# Tuning a nanobody against a phage head-closure protein

The target is a head-closure protein, or possibly one domain of it, from an unclassified tailed phage of the class Caudoviricetes.

Target sequence: MAKTLPDIYISSEDGWVDLSSASSIPEGTRFDIQVKTSVWVLLHESNTKPSDTETSGRLLSNFPQPTSKATIPTGSLKIWAKARPAGAYTTAVLSLQEV

Starting nanobody (VHH): QVQLVESGGGLVQAGDSLRLSCAASGRSFRFALMGWFRQALGKEREFVAVINTLDGTTYYTDSVKGRFTISRDNAKNTVYLQMNSLKPEDTAVYYCARRVLVYTDDYDEAKKYQYWGQGTQVTVSS

Folding the sequences together gives this model.
């Protein structure tokens, strides 16, 4: 059943955040992500928490607009999100929607 | 990496007060749910209190309402738990915990918290 979930606020100092533990979305559920901020979010799919130096993943931001959204398919592993600073701004806001 | 350091635990008598402190590193304090959990010997870790550091909203488990107050000092990146009218049943290791900010009903679920302190012992003698 599709539903919009509460927004998640990830600061760059939070490191890698498992979206299934930060939200009500169970692991393996299909959902959409939209990054609502210019602070960038790196997404990484793995059953284990990525290292602090991990750079591989999908990079999302509300600026530029075409790269602000991702769809996570059913059956995915854990989706880890990490905020990257944008100048003085260090907190990203993510909208999640179960579809 | 966010680090949480608790202090203020100790041995007190029933009816006494204690104030626990939890200092958080970095900027992560401002956009967080900061909570206290406790674990008595032989029991599961249980929720005590939480504060939303952005807007100041608080929640408490029923057994501590009216006796415990959670508060924050944003300038010091510190969360406090003022514990009044302590009872032997309050004896436990108290843990400070942090999770990313989300407006949610599951604020009392320990598995949702990403960072934990080492714990501070509170012992209340009769």
């Amino acid at each position: 059943m599709a539903k919009t979930l509460p927004d998640i606020y990830i600061s760059s100092e939070d490191g890698w955040v498992d979206l299934s533990s930060a939200s009500s979305i169970p692991e393996g559920t299909r959902f959409d992500i939209q990054v609502k901020t210019s602070v960038w979010v790196l997404l990484h799919e793995s059953n284990t928490k990525p290292s602090d130096t991990e750079t591989s993943g999908r990079l999302l931001s509300n600026f530029p607009q075409p790269t602000s959204k991702a769809t996570i398919p059913t059956g995915s592993l854990k989706i880890w999100a990490k905020a990257r600073p944008a100048g003085a701004y260090t907190t990203a806001v993510l909208s999640l929607q179960e579809v | 990496q966010v680090q949480l350091v608790e202090s203020g635990g100790g041995l007190v008598q029933a009816g006494d007060s204690l104030r626990l402190s939890c200092a958080a590193s970095g900027r992560s304090f401002r956009f967080a749910l900061m909570g206290w959990f406790r674990q008595a010997l032989g029991k599961e870790r249980e929720f005590v209190a939480v504060i939303n550091t952005l807007d100041g909203t608080t929640y408490y488990t029923d057994s501590v309402k009216g006796r415990f107050t959670i508060s924050r000092d944003n300038a010091k990146n510190t969360v406090y738990l003022q514990m009044n009218s302590l009872k032997p049943e309050d004896t436990a290791v108290y843990y400070c915990a942090r999770r990313v900010l989300v407006y949610t009903d599951d604020y009392d679920e320990a598995k949702k918290y990403q960072y934990w302190g080492q714990g501070t012992q509170v012992t209340v003698s009769s």

The site on the target combines strand residues (Ile8, Tyr9, Ser11, Thr91), helical residues (Glu13, Asp14, Ser21, Ala22) and loop residues such as Pro6, Val17 and Ser23.

All structures and changes in binding described here come from computation, not measurement. Numbering is sequential along each chain and follows no antibody scheme. Substitutions are always in the nanobody, and each mutant is built on and compared with the best design so far.

## R27S/L101F

Q: What does R27S/L101F do?

A: Predicted binding is reduced. CDR1 loses a positive charge and CDR3 gains an aromatic ring. Neither this mutant nor the starting nanobody can be placed reliably on the target, so contacts offer no explanation.

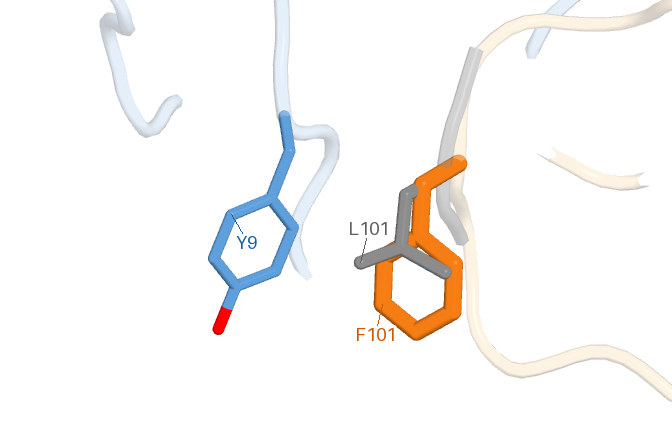
L101F beside target Tyr9, with the old side chain gray, the new one orange and target residues blue. Dashes in these pictures mark polar contacts in a single prediction; some don't hold up in repeat predictions, and the text doesn't count them.

## S28E/R98M

Q: How does S28E/R98M fare?

A: The predicted effect is negative. Glutamate in CDR1 and the loss of a CDR3 arginine both lower the net charge, but the binding mode remains too uncertain to interpret.

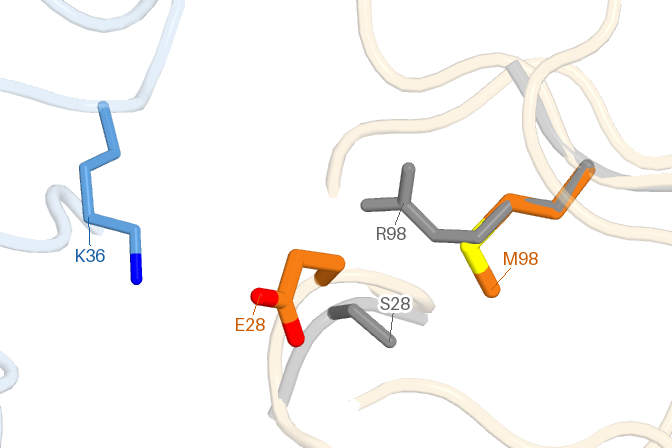
S28E/R98M with target Lys36, the old binder superimposed on the new pose.

## R99Y/V100Y/L101M

Q: What follows from R99Y/V100Y/L101M?

A: The combination is computed to be unfavorable. It puts two bulky rings side by side in CDR3, again without a dependable structure to explain the result. The starting design stays.

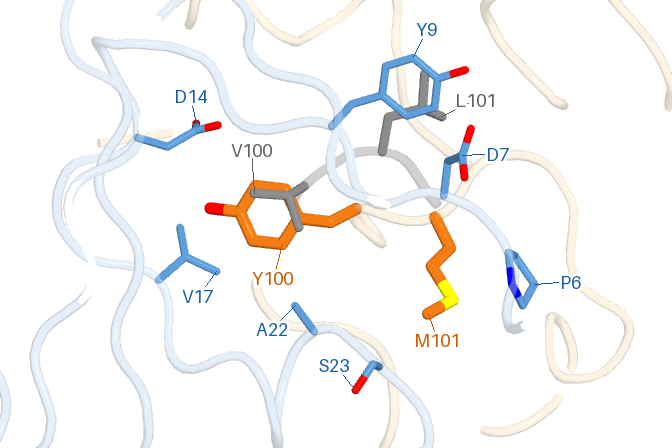
V100Y and L101M among target residues including Pro6, Tyr9, Asp14 and Val17.

## V102M/K112H

Q: What happens with V102M/K112H, both in CDR3?

A: Predicted binding is improved, and both substitutions are carried forward. A well-defined complex now emerges. Met102 rests against target Pro6, Ile8 and Ser23, while His112 hydrogen-bonds to the backbone of target Ser21 and Ser23. Flexible methionine plausibly suits that largely nonpolar patch, and histidine can donate or accept hydrogen bonds, but their contributions cannot be separated.

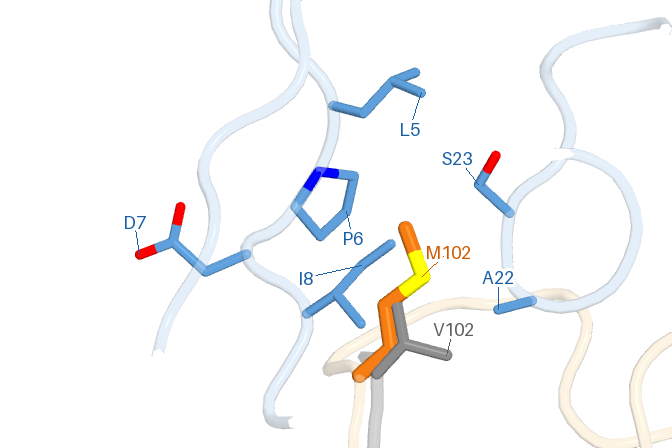
V102M near target Pro6, Ile8 and Ser23.

## F31T/Q114H

Q: How does F31T/Q114H compare?

A: The modelled interaction gets much weaker. Beforehand, Phe31 in CDR1 leans on target Thr91, and Gln114 in CDR3 grazes target Ser21 and Ala22. The mutant has no reliable placement, and neither substitution can be blamed individually.

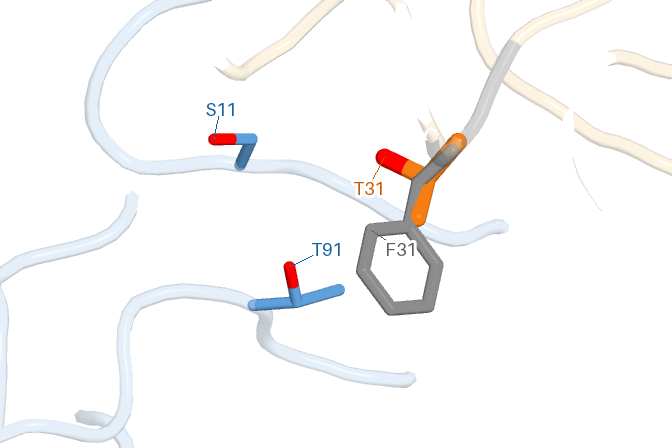
F31T with target Ser11 and Thr91.

## K111R/Q114H

Q: What is the effect of K111R/Q114H in CDR3?

A: This pair is predicted to diminish binding. Lys111 hydrogen-bonds to target Ser21 through its own backbone, which arginine could in principle do too. With the mutant's position uncertain, the cause is unclear.

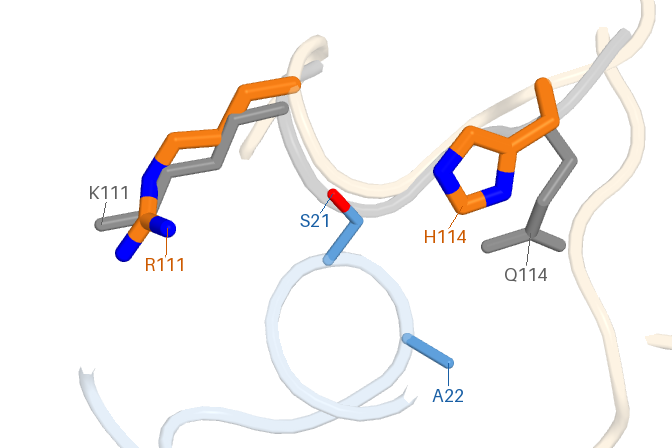
K111R/Q114H beside target Ser21 and Ala22.

## S28Y/Y103W

Q: What comes of S28Y/Y103W?

A: Predicted binding is sharply reduced. Before the change, Ser28 in CDR1 touches target Glu13 and bonds to it through its own backbone, while Tyr103 in CDR3 lies against target Tyr9. The larger replacements may crowd these spots, though no trustworthy complex remains to confirm it.

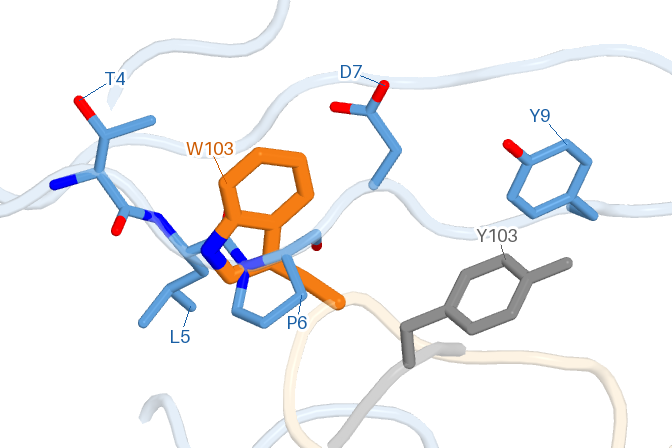
Y103W superimposed on the earlier design's pose, near target Pro6, Asp7 and Tyr9.

## Q114H/Y115V

Q: What does Q114H/Y115V do at the end of CDR3?

A: The modelled interaction gets stronger, and this becomes the best design so far. Where Gln114 only brushes the target, His114 hydrogen-bonds to the backbone and side chain of target Asp14 and sits against it and Val17. Val115 makes no lasting contact, so the bond to the Asp14 backbone effectively passes from Tyr115 to His114.

Framework Val2 also gains a backbone-to-backbone bond with target Glu13, while Tyr103 loses target Tyr9 and Lys111 loses target Ser21. Since Q114H also appears in two unfavorable mutants, its value seems to depend on its partner. Perhaps the smaller valine gives it room.

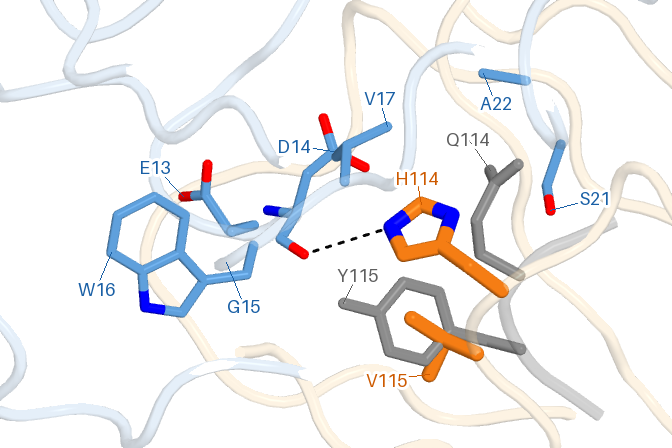
Q114H/Y115V with target residues including Glu13, Asp14 and Val17.

## R98Y

Q: How does R98Y fare alone?

A: The predicted effect is strongly negative. Arg98 in CDR3 forms a salt bridge with target Asp14. Neutral tyrosine cannot replace that charge pairing, a likely reason the mutant lacks a clear binding mode.

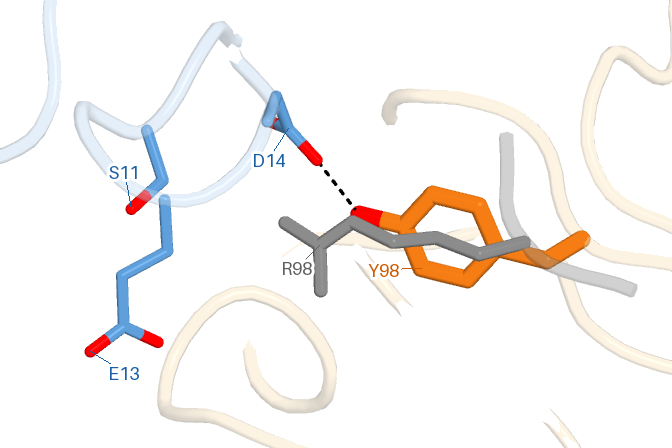
R98Y near target Ser11, Glu13 and Asp14.

## V100P

Q: What happens when V100P puts proline into CDR3?

A: It is predicted to boost binding and is kept. Valine contacts target Ile8, Asp14 and Val17, whereas proline contacts Ile8, Val17 and Ala22, an entirely nonpolar set. Framework Gln1 picks up contact with target Asp14. The closer hydrophobic match may help, as may proline's stiffening of the loop.

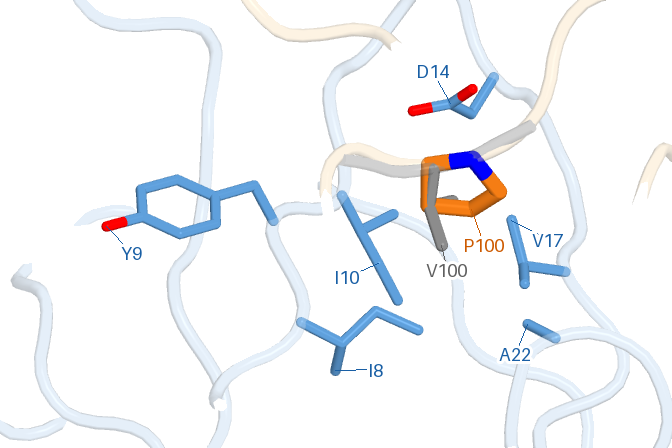
V100P among target residues including Ile8, Asp14, Val17 and Ala22.

## S28K/T53L/T104D

Q: What about S28K/T53L/T104D, one substitution in each CDR?

A: Predicted binding is reduced. Lys28 loses the backbone bond that serine makes to target Glu13, position 53 has no steady contact either way, and Asp104 only skims target Pro6. Gln1 also lets go of target Asp14. New contacts from Arg27, Met102 and His112 to target Glu13, Leu5 and Ala22, respectively, apparently do not compensate.

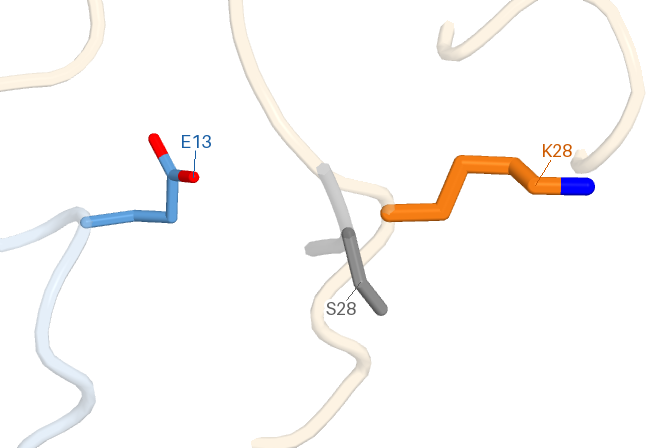
S28K beside target Glu13.

## F31T/T104D

Q: What is the result of F31T/T104D?

A: Predicted binding is essentially unchanged, and the pair is not adopted. Thr31 keeps phenylalanine's contacts with target Tyr9 and Thr91 and adds a bond from its backbone to target Ser11. Asp104 grazes target Pro6, Tyr103 regains target Tyr9, and His112 settles against target Ser23. Extra contacts need not add up to a predicted gain.

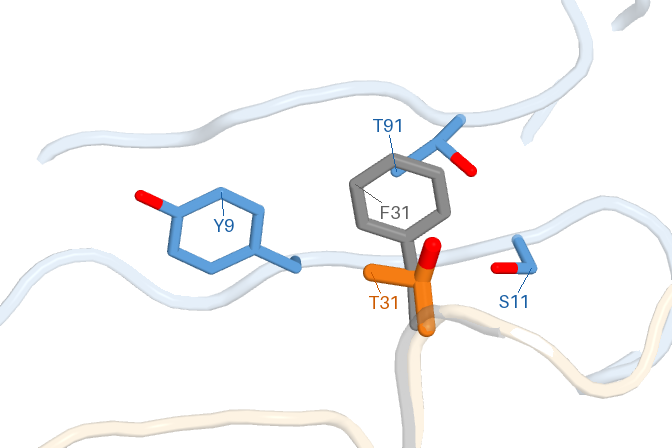
F31T with target Tyr9, Ser11 and Thr91.

## S28G/L101V/D106H

Q: How does S28G/L101V/D106H compare?

A: It is computed to be highly unfavorable, leaving no reliable complex. All three original residues make hydrogen bonds: Ser28 to target Glu13, Leu101 backbone to backbone with target Tyr9, and Asp106 in CDR3 to target Ser24. Leu101 also nestles against Tyr9. Glycine's flexibility, valine's shorter reach or the loss of aspartate could each contribute.

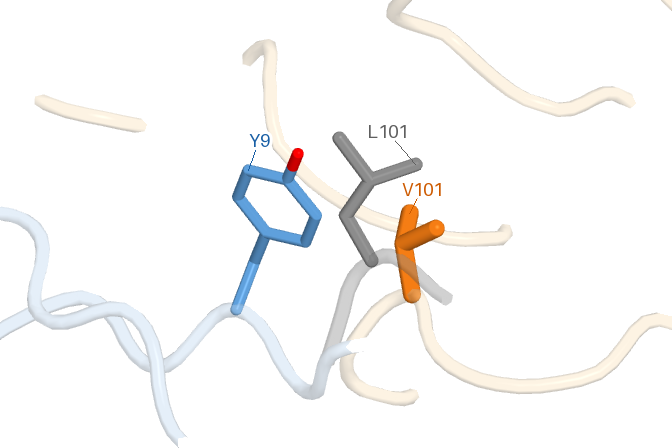
L101V next to target Tyr9.

## F31Q

Q: What does F31Q do in CDR1?

A: Predicted binding is greatly reduced, and the nanobody's placement becomes uncertain. Phenylalanine and threonine can both lie against target Tyr9 and Thr91, so losing the ring is unlikely to be the whole reason. Glutamine's flexible chain and polar amide may fit that surface poorly.

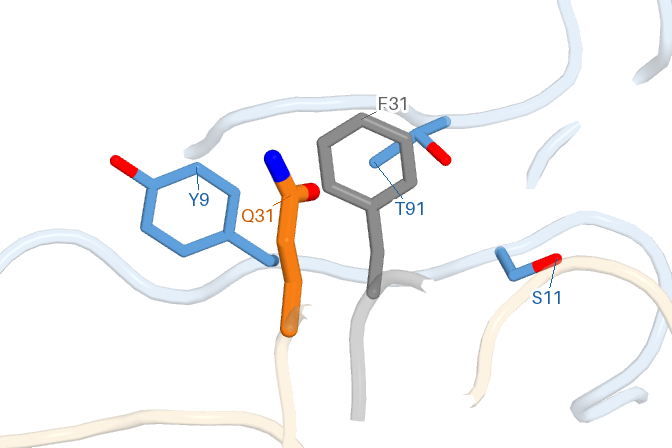
F31Q near target Tyr9, Ser11 and Thr91.

## R30D/F31T/T104D

Q: What follows from R30D/F31T/T104D?

A: The predicted effect is positive, and all three substitutions are carried forward. Arg30 in CDR1 has no stable contact, whereas Asp30 hydrogen-bonds to target Ser11 and touches target Glu13. Thr31 holds target Tyr9 and Thr91, and Asp104 skims target Pro6. Tyr103 regains target Tyr9 and His112 adds contact with target Ala22 and Ser23, although Ser28 loses its bond to target Glu13.

Because F31T/T104D is neutral on the same background, R30D makes the difference in this combination. Short aspartate appears well placed to accept a bond from the serine, despite the nearby acidic Glu13.

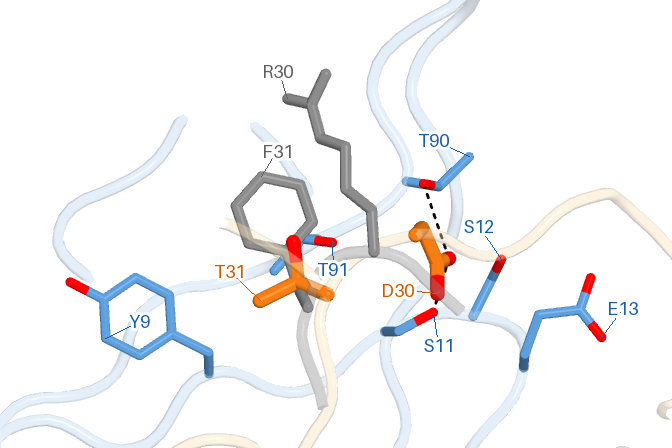
R30D and F31T with target residues including Tyr9, Ser11, Glu13 and Thr91.

## H112M

Q: How does H112M fare in CDR3?

A: The modelled interaction gets far weaker, with no dependable binding mode. His112 hydrogen-bonds to the backbone of target Ser21 and rests on Ala22 and Ser23. Methionine offers similar bulk but no side-chain donor, which suggests that the polar bond matters.

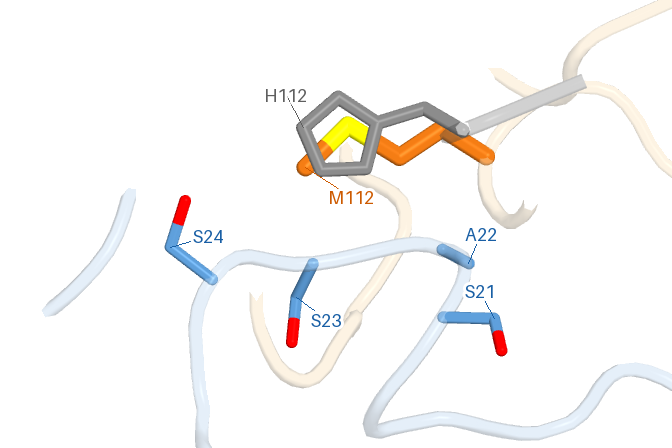
H112M superimposed on the earlier design's pose, with target Ser21, Ala22, Ser23 and Ser24.

## The resulting design and the target's preferences

The best design overall carries R30D/F31T/V100P/V102M/T104D/K112H/Q114H/Y115V. Its predicted binding is greatly improved over the start, and its interface is modelled with confidence.

Final sequence: QVQLVESGGGLVQAGDSLRLSCAASGRSFDTALMGWFRQALGKEREFVAVINTLDGTTYYTDSVKGRFTISRDNAKNTVYLQMNSLKPEDTAVYYCARRPLMYDDDYDEAKHYHVWGQGTQVTVSS

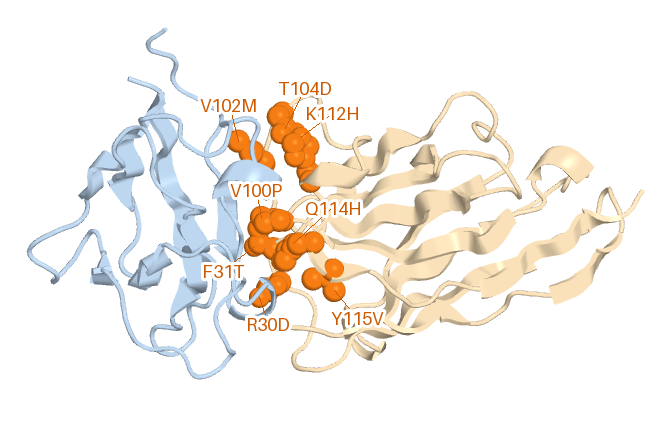
The whole final complex, with the target pale blue, the nanobody pale orange and side chains that differ from the start as orange spheres.

The predictions favor an interface led by CDR3, with nonpolar side chains at its center. Pro100 and Met102 cover target Pro6, Ile8, Val17 and Ala22, while Leu101 and Tyr103 meet target Tyr9.

Around that center, they favor specific polar partners: positive Arg98 and hydrogen-bonding His114 for target Asp14, His112 for the backbone of target Ser21, and Asp106 for target Ser24. In CDR1, they favor aspartate at 30 for target Ser11 and accept phenylalanine or threonine at 31. Framework Gln1 and Val2 add contacts with target Asp14 and Glu13.

The clearest substitutions to avoid are R98Y, F31Q and H112M, each computed to be very unfavorable alone. Every mutant that replaces Ser28 or Leu101 also has reduced predicted binding, although always alongside other substitutions, so the case for preserving those two is less certain.